Minibinder substitutions against a GerMN domain-containing protein

The target was a GerMN domain-containing protein from Eubacteriales.

Target sequence: MKFKIMAILMVGLLLLNGCGKASEIPAKTALSTPKSTMKTLTIYSIDSDTMSLIPVVVKKEEKTLTAEYITYLVTQNLEDEDVRVDHVEQQKNAVVVSFDSKAKPVKRCSKQMETLILNCFASSLLDNVKDCKKIIYRCKNKRYKSSHRSFGFNEVYASA

Starting binder sequence: MKSRLDRILDAFSKEEIFELVKETLQRLKNRKFPGDIREHIRNFVKSVKKYFKEKFKAGAKKFEKELKKLLQ

Folding the sequences together gives this model.
Amino acid sequence: MKFKIMAILMVGLLLLNGCGKASEIPAKTALSTPKSTMKTLTIYSIDSDTMSLIPVVVKKEEKTLTAEYITYLVTQNLEDEDVRVDHVEQQKNAVVVSFDSKAKPVKRCSKQMETLILNCFASSLLDNVKDCKKIIYRCKNKRYKSSHRSFGFNEVYASA
Amino acid sequence: MKSRLDRILDAFSKEEIFELVKETLQRLKNRKFPGDIREHIRNFVKSVKKYFKEKFKAGAKKFEKELKKLLQ
Repeated sequence: MKFKIMAILMVGLLLLNGCGKASEIPAKTALSTPKSTMKTLTIYSIDSDTMSLIPVVVKKEEKTLTAEYITYLVTQNLEDEDVRVDHVEQQKNAVVVSFDSKAKPVKRCSKQMETLILNCFASSLLDNVKDCKKIIYRCKNKRYKSSHRSFGFNEVYASA
Repeated sequence: MKSRLDRILDAFSKEEIFELVKETLQRLKNRKFPGDIREHIRNFVKSVKKYFKEKFKAGAKKFEKELKKLLQ
């Protein structure tokens, strides 16, 4: 298998269409020139037609994969501008994602879409942020309370 | 019009799609989520299986068999 062409998962395969963020590499057979292989990472997004969690492979920049950076990438790749994160913080081995209280997933989406969005951020963070073992959700600086459910201020939503 | 998933998968060969699905399932299998992550993964697998049947015809049965093992 020429995994370099394929998955961008490792390298060279990034042939995910179009332009996500500038990290994508246009398709070419593996290594049209002899040089170092580009690295990739996988985050998750949503296919709303099938209500599924889908992997998205992006170019890995040469920088630390912080919770803030991964959350930014997820947000940019959701194809839904109404999903808004207010801020992100890492507390020891937990990542706290605080959403804007007037946007998705807190408001204006179905319960099923809310769950997909929450799982999308959680899966991406747990996979890519080195010390992240737990995900906690909030609304700005208060406990998470959406149209469909609520969590405690320090309630763990998902864990490794 | 193609779904977003179909557009993503069009960039991969048959073997690459299988590896992508396998890796995705392996990454997610040990995570603890409330409720519905299994349904979201199952919808993903169903959509990839449909894509395989439409694009590759041959090999779809083998793909389904391997996925059943991973989902057990």

All structures and effects on binding described here were computational predictions, not measurements.

Trial 1. E16D/R27F greatly underperformed the starting design in silico, so that design remained the template. Binder R27, in helix 2, had hydrogen-bonded to target T42 and rested against D127, while binder E16 only grazed the target. The variant could not be placed with confidence. Phenylalanine may have suited the polar surroundings poorly, but the substitutions were not tested separately.

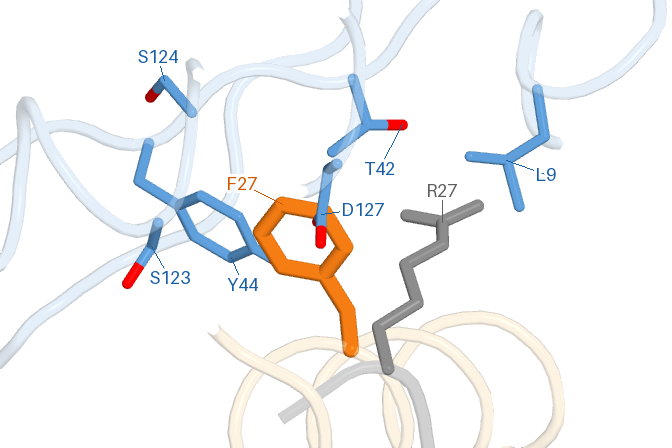
R27F is overlaid on the template's pose near target T42, Y44 and D127, with the old side chain gray, the new one orange and target residues blue. Each close-up shows one of several predicted models, with close polar atoms joined by dashes; the text counts only contacts that most of the models share.

Trial 2. E19G/L28V/N30V/F44E was computed to be strongly unfavorable and gave no reliable pose. In the template, binder L28 lay against target Y44, and binder F44 against target I54 and P55; the other two positions made little or no contact. Putting a charge on the hydrophobic I54/P55 patch was a plausible cost, although glycine and the two valines could also have destabilized helix 2.

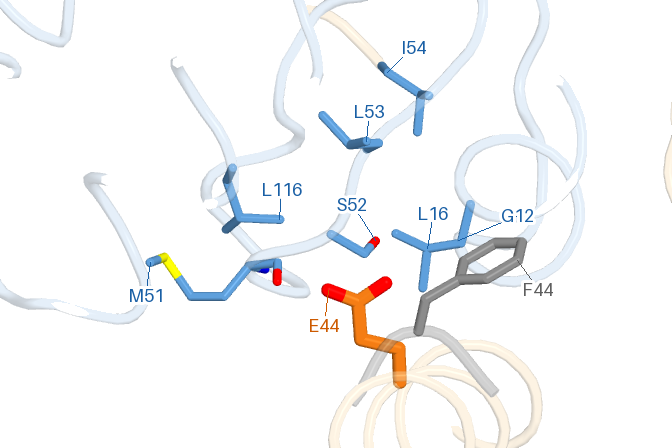
F44E is shown with target S52, L53 and I54.

Trial 3. With F33Y/P34A, the modelled interface improved greatly, and the variant became the template. In the binder's central loop, Y33 kept the old ring's contacts with target N119, A122 and A158 and added a hydrogen bond to S123. Binder A34 still touched target Y157 and now formed a backbone-to-backbone hydrogen bond with it; alanine has the backbone NH that proline lacks. The backbone of binder G35 also bonded to Y157, and binder R27 gained a salt bridge to target D127. Either substitution, or both, could have driven the gain.

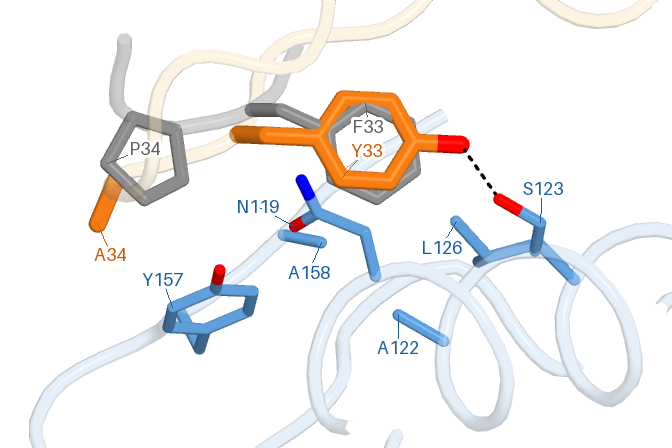
F33Y/P34A is shown with target N119, A122, S123 and Y157.

Trial 4. R4Y/A11M/R31Y/Y33T reduced predicted binding and was not kept. Binder R4 had hydrogen-bonded to target S45 and the backbones of I46 and N77, and had formed a salt bridge with E79. Tyrosine retained only the packing against target I54. Binder T33 traded the ring's contacts for hydrogen bonds to target S159, binder Y31 hydrogen-bonded to target D127, and binder M11 made scant contact. The pose also shifted. Losing the R4 network or the Y33 ring seemed the likeliest cause.

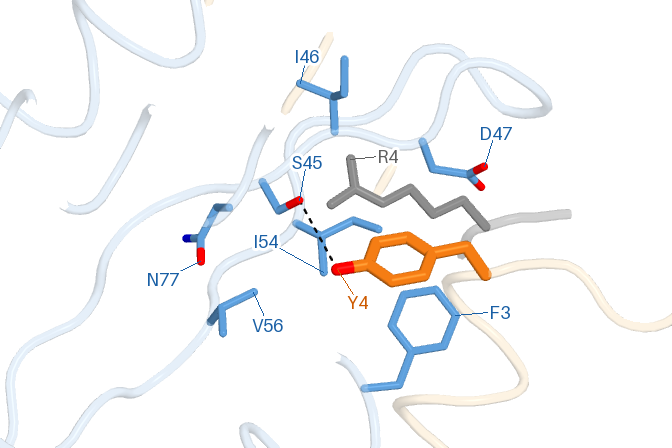
R4Y is shown with target S45, I46, I54 and N77.

Trial 5. S3R/S47W underperformed the template in silico. Both serines had made only glancing contact. Binder R3 formed a salt bridge with target D49, and binder W47, in helix 3, leaned on target T50. These added contacts did not explain the decline.

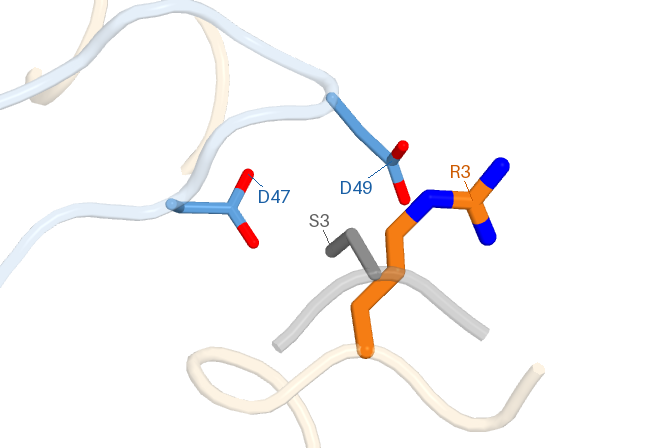
S3R is shown with target D47 and D49.

Trial 6. After G35Y/I37Q, the modelled interface deteriorated sharply. Binder Y35 lay against target R149, F151 and Y157 but lacked the glycine's backbone hydrogen bond to Y157. Binder Q37 touched target N119 as isoleucine had, while binder H40 lost its hydrogen bond to that residue. The loop may have needed a backbone conformation that glycine adopts more easily.

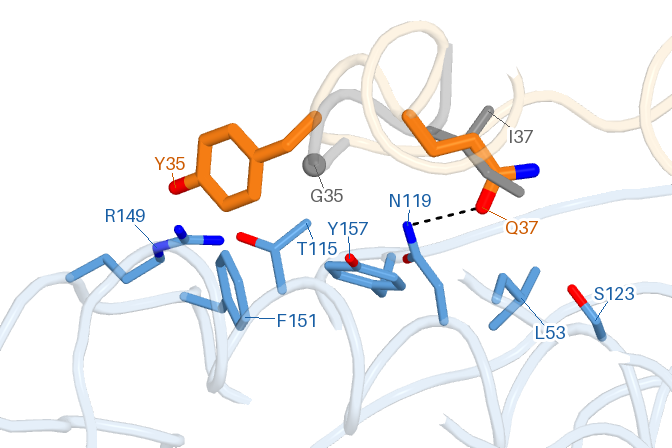
G35Y/I37Q is shown with target N119, R149, F151 and Y157.

Trial 7. R4K/L5E/R31G/F44I greatly reduced predicted binding, leaving no dependable pose. Binder R4, L5 and F44 had all converged on target I54, and binder R31 had paired with target D127. Lysine offers fewer hydrogen-bonding options than arginine, glutamate brings charge in place of a hydrophobic group, and glycine removes the side chain. With so much altered, no single cause could be assigned.

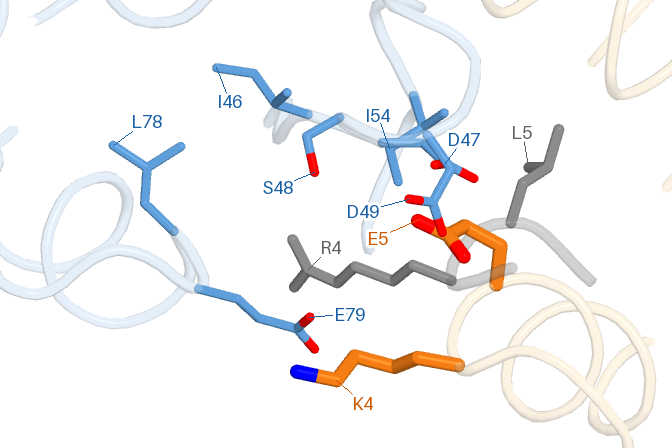
R4K/L5E is overlaid on the template's pose near target D47, I54 and E79.

Trial 8. D36P/F44E was computed to be highly unfavorable, and the binder's placement was uncertain. Binder D36 had only brushed target T115 and N119, whereas binder F44 had covered target I54 and P55. As in trial 2, a carboxylate probably suited that nonpolar patch badly, though proline could also have distorted the loop.

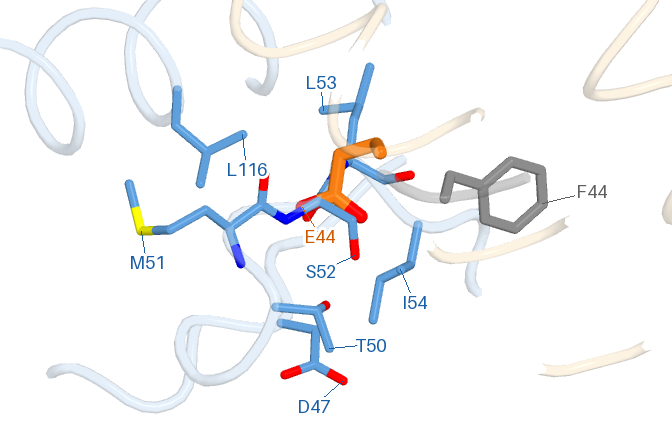
F44E is overlaid on the template's pose near target S52, L53 and I54.

Trial 9. A34I/D36S/N43L/F44I underperformed by a wide margin in silico. Binder I34 preserved the backbone bond to target Y157, and the backbone of binder S36 bonded to target N119. In helix 3, however, L43 could not reproduce the asparagine's hydrogen bonds to the backbone of target T50 and M51. Binder I44 met target L53 instead of I54 and P55, and the pose shifted. The contacts pointed to helix 3 as the more likely source of the loss.

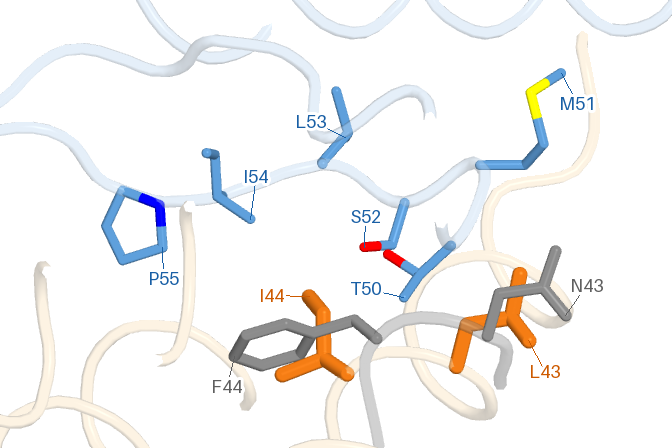
N43L/F44I is shown with target T50, M51, L53, I54 and P55.

Trial 10. With Y33S/G35Y, predicted binding was much reduced. Binder S33 merely skimmed target A158, giving up the tyrosine's packing against N119 and A122 and its hydrogen bond to S123. Binder Y35 again touched target Y157 without the backbone bond that glycine had made. Both losses plausibly contributed.

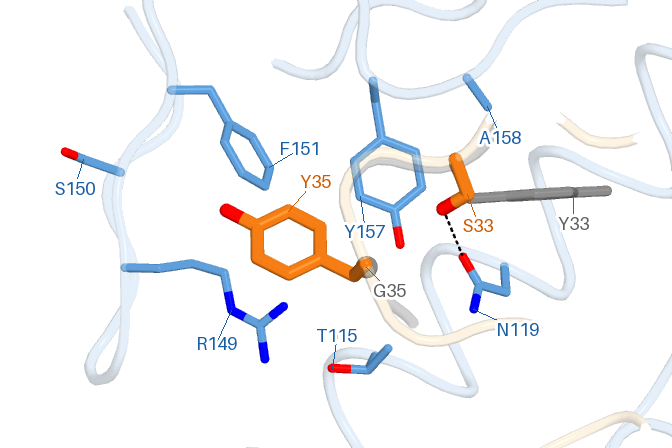
Y33S/G35Y is shown with target N119, Y157 and A158.

Trial 11. R7V/F44Y left predicted binding essentially unchanged, and the template was retained. Binder Y44 covered target I54 and P55 as phenylalanine had, suggesting room for an added hydroxyl. Binder V7 gave up the arginine's salt bridge to target E79. That bridge appeared dispensable, unless the two substitutions offset each other.

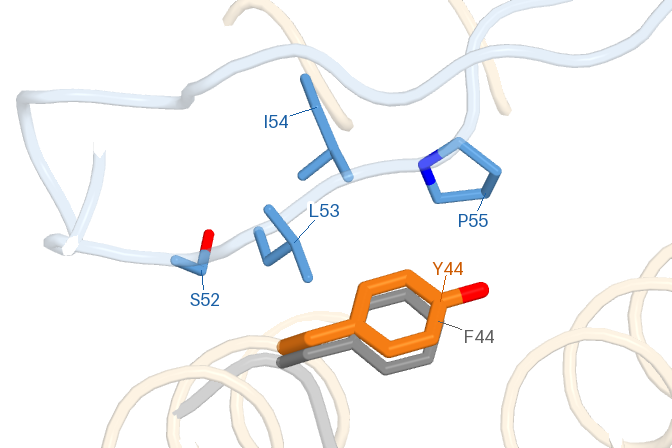
F44Y is shown with target I54 and P55.

Trial 12. S3N/R7K/L20M/Y33N was computed to be unfavorable. Binder N3 settled against target D47 and D49, binder M20 kept the leucine's contact with target P55, and binder K7 lost the bridge to target E79. Binder N33 made only faint contact with target V156, Y157 and A158. Since the position 7 bridge had been lost without evident harm in trial 11, removal of the tyrosine was the stronger suspect.

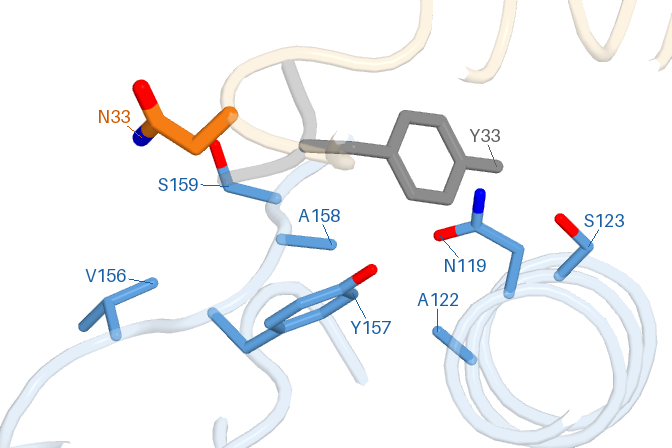
Y33N is shown with target N119, A122, S123 and A158.

Trial 13. S3T/Q26I/N30S/R31Y outperformed the template in silico and replaced it. Binder T3 hydrogen-bonded to target D47, which serine had hardly reached. Binder Y31 lay across target L126, D127 and A160 and hydrogen-bonded to both the side chain and backbone of D127, while binder R27 lost its salt bridge there. Binder I26 made no lasting contact and S30 very little. The new bonds suggested T3 and Y31 as contributors, but neither was isolated, and R31Y had also been part of the unfavorable combination in trial 4.

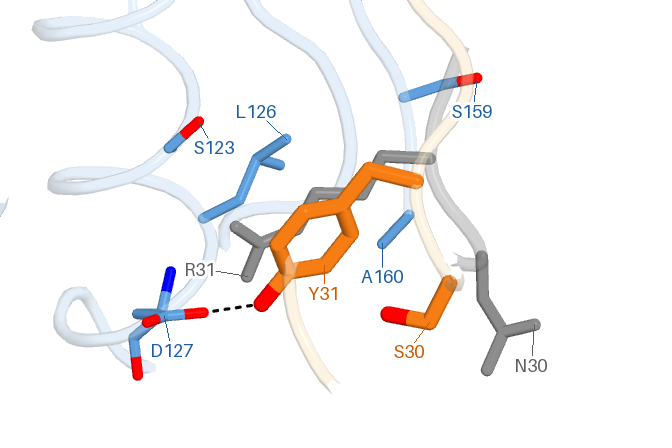
N30S/R31Y is shown near target L126, D127 and A160, with the earlier binder overlaid on the variant's pose.

Trial 14. N43L/F44W made the modelled interface deteriorate severely. Binder W44 still covered target I54 and P55, but binder L43 again forfeited the hydrogen bonds to the backbone of target T50 and M51. Binder T3 and R4 also lost their bonds to target D47. Together with trial 9, this suggested that N43 mattered, although the bulk of tryptophan could not be excluded as a cause.

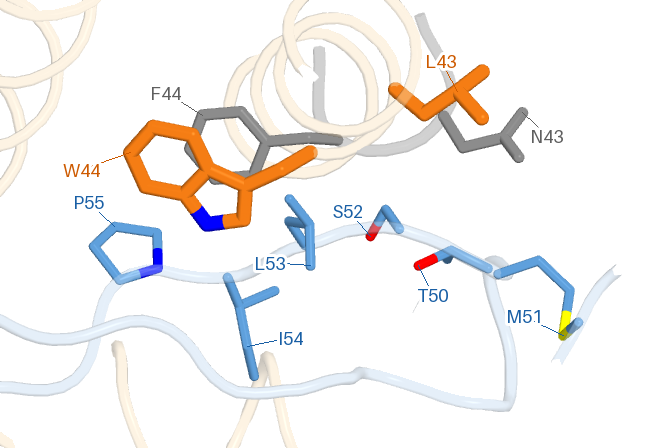
N43L/F44W is shown with target T50, M51, I54 and P55.

Trial 15. L5K/T24W/Y33I/A34W underperformed heavily in silico and yielded no trustworthy pose. Binder L5 had rested on target I54, binder T24 had lain just within reach of target Y44 and P55, and binder Y33 and A34 had bonded to target S123 and Y157, respectively. Loss of the tyrosine, a new charge near I54 and crowding by two tryptophans were all possible causes.

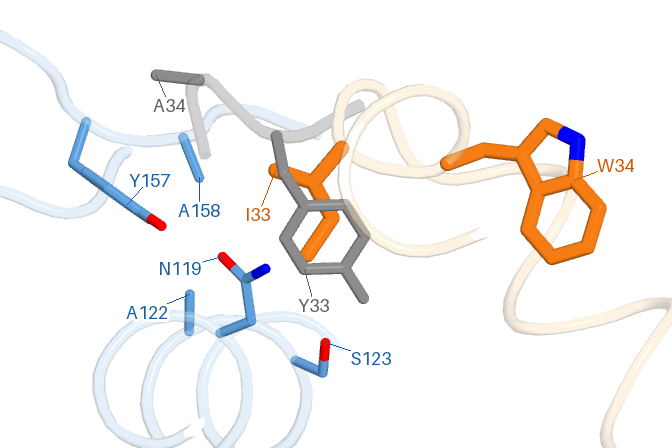
Y33I/A34W is shown with target N119, S123 and Y157.

Trial 16. R38E/S47A was computed to be about neutral and was not carried forward. Neither arginine nor glutamate at binder position 38 made sustained contact, which probably explained why the charge reversal was tolerated. Binder A47 sat against target T50 with no evident benefit.

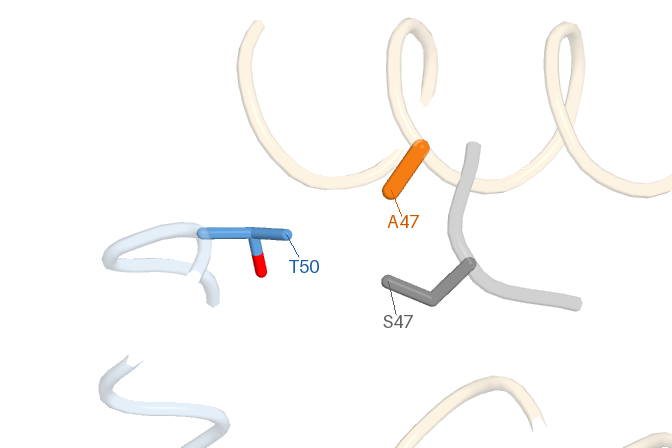
S47A is shown with target T50.

Trial 17. R27Q/H40N performed about as well as the template in silico and did not replace it. Binder Q27 stayed against target D127. Binder H40 had fitted among target L53, T115 and L116 while hydrogen-bonding to N119; the smaller asparagine kept the L116 contact and the hydrogen bond. Binder Y33 now touched target S123 without bonding to it, so that bond appeared not to be essential here.

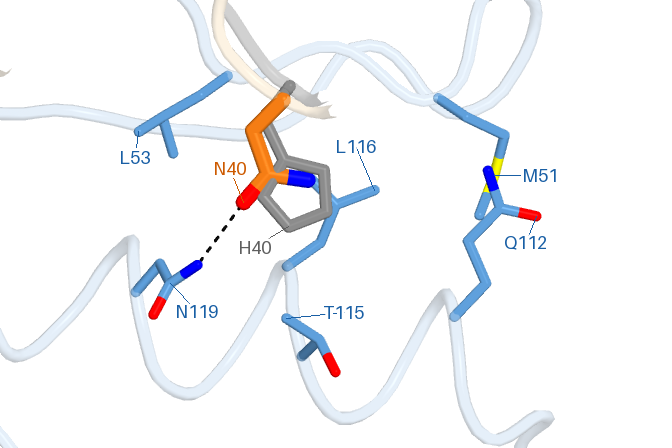
H40N is shown with target L53, T115, L116 and N119.

Trial 18. With R27Q/H40F, predicted binding was drastically reduced, and no pose could be assigned reliably. This variant differed from the previous one only at binder position 40, which isolated phenylalanine as the cause of the gap between them. Its side chain could not hydrogen-bond to target N119 as histidine and asparagine had, and it may also have been too large for the site.

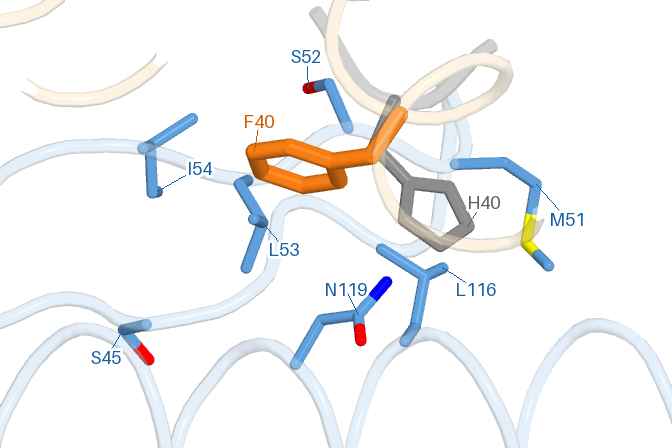
H40F is overlaid on the template's pose near target L53, L116 and N119.

Trial 19. L5Y/R27S/Y31N/H40Y was computed to be very unfavorable, again without a credible pose. It replaced binder L5 beside target I54, binder R27 and Y31 beside target D127, and binder H40 beside target N119. The result was consistent with a larger ring fitting poorly at position 40 even when it carried a hydroxyl, but the other substitutions could have been responsible.

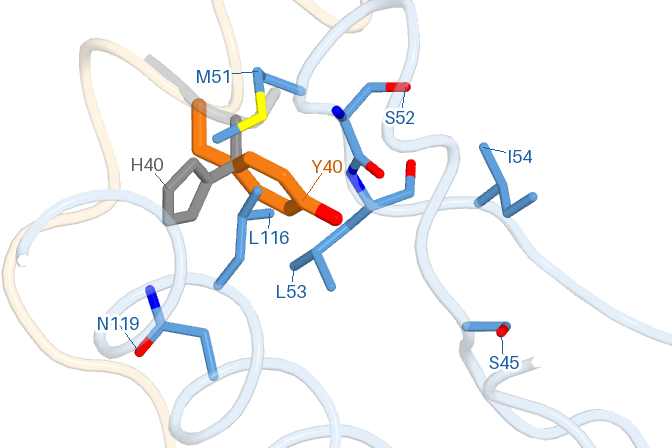
H40Y is overlaid on the template's pose near target L53, L116 and N119.

The best design overall came from trial 13 and carried S3T/Q26I/N30S/R31Y/F33Y/P34A. It far outperformed the starting design in silico, and its interface was predicted with confidence.

Final binder sequence: MKTRLDRILDAFSKEEIFELVKETLIRLKSYKYAGDIREHIRNFVKSVKKYFKEKFKAGAKKFEKELKKLLQ

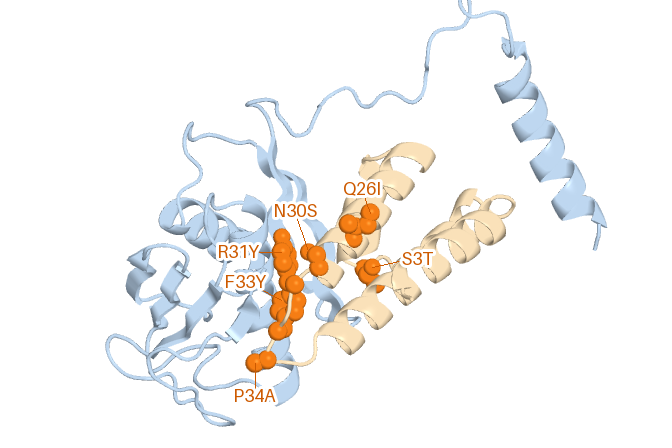
The final complex is shown with the target pale blue, the binder pale orange and the side chains that differ from the start as orange spheres.

The predictions favored a binder loop that paired its backbone with the target strand from Y157 to S159, through binder K32, A34 and G35. Alanine at 34 and glycine at 35 suited this arrangement, along with a tyrosine at 33 against target N119, A122 and S123 and another at 31 against target L126 and D127. Every variant with a nonaromatic residue at 33 or tyrosine at 35 underperformed in silico, although these preferences were inferred from combined substitutions.

In helix 3, the predictions favored a compact hydrogen-bonding residue at 40, histidine or asparagine, facing target N119. They also favored asparagine at 43 for the backbone of target T50 and M51, and phenylalanine or tyrosine at 44 over target I54 and P55. Near the binder's N terminus, the preferred arrangement had T3 bonding to target D47, R4 linking target S45, I46, N77 and E79, and a hydrophobic L5 on target I54. The clearest thing to avoid was phenylalanine at 40. With less certainty, the predictions also argued against tyrosine there, leucine at 43, glutamate or isoleucine at 44, and replacing R4.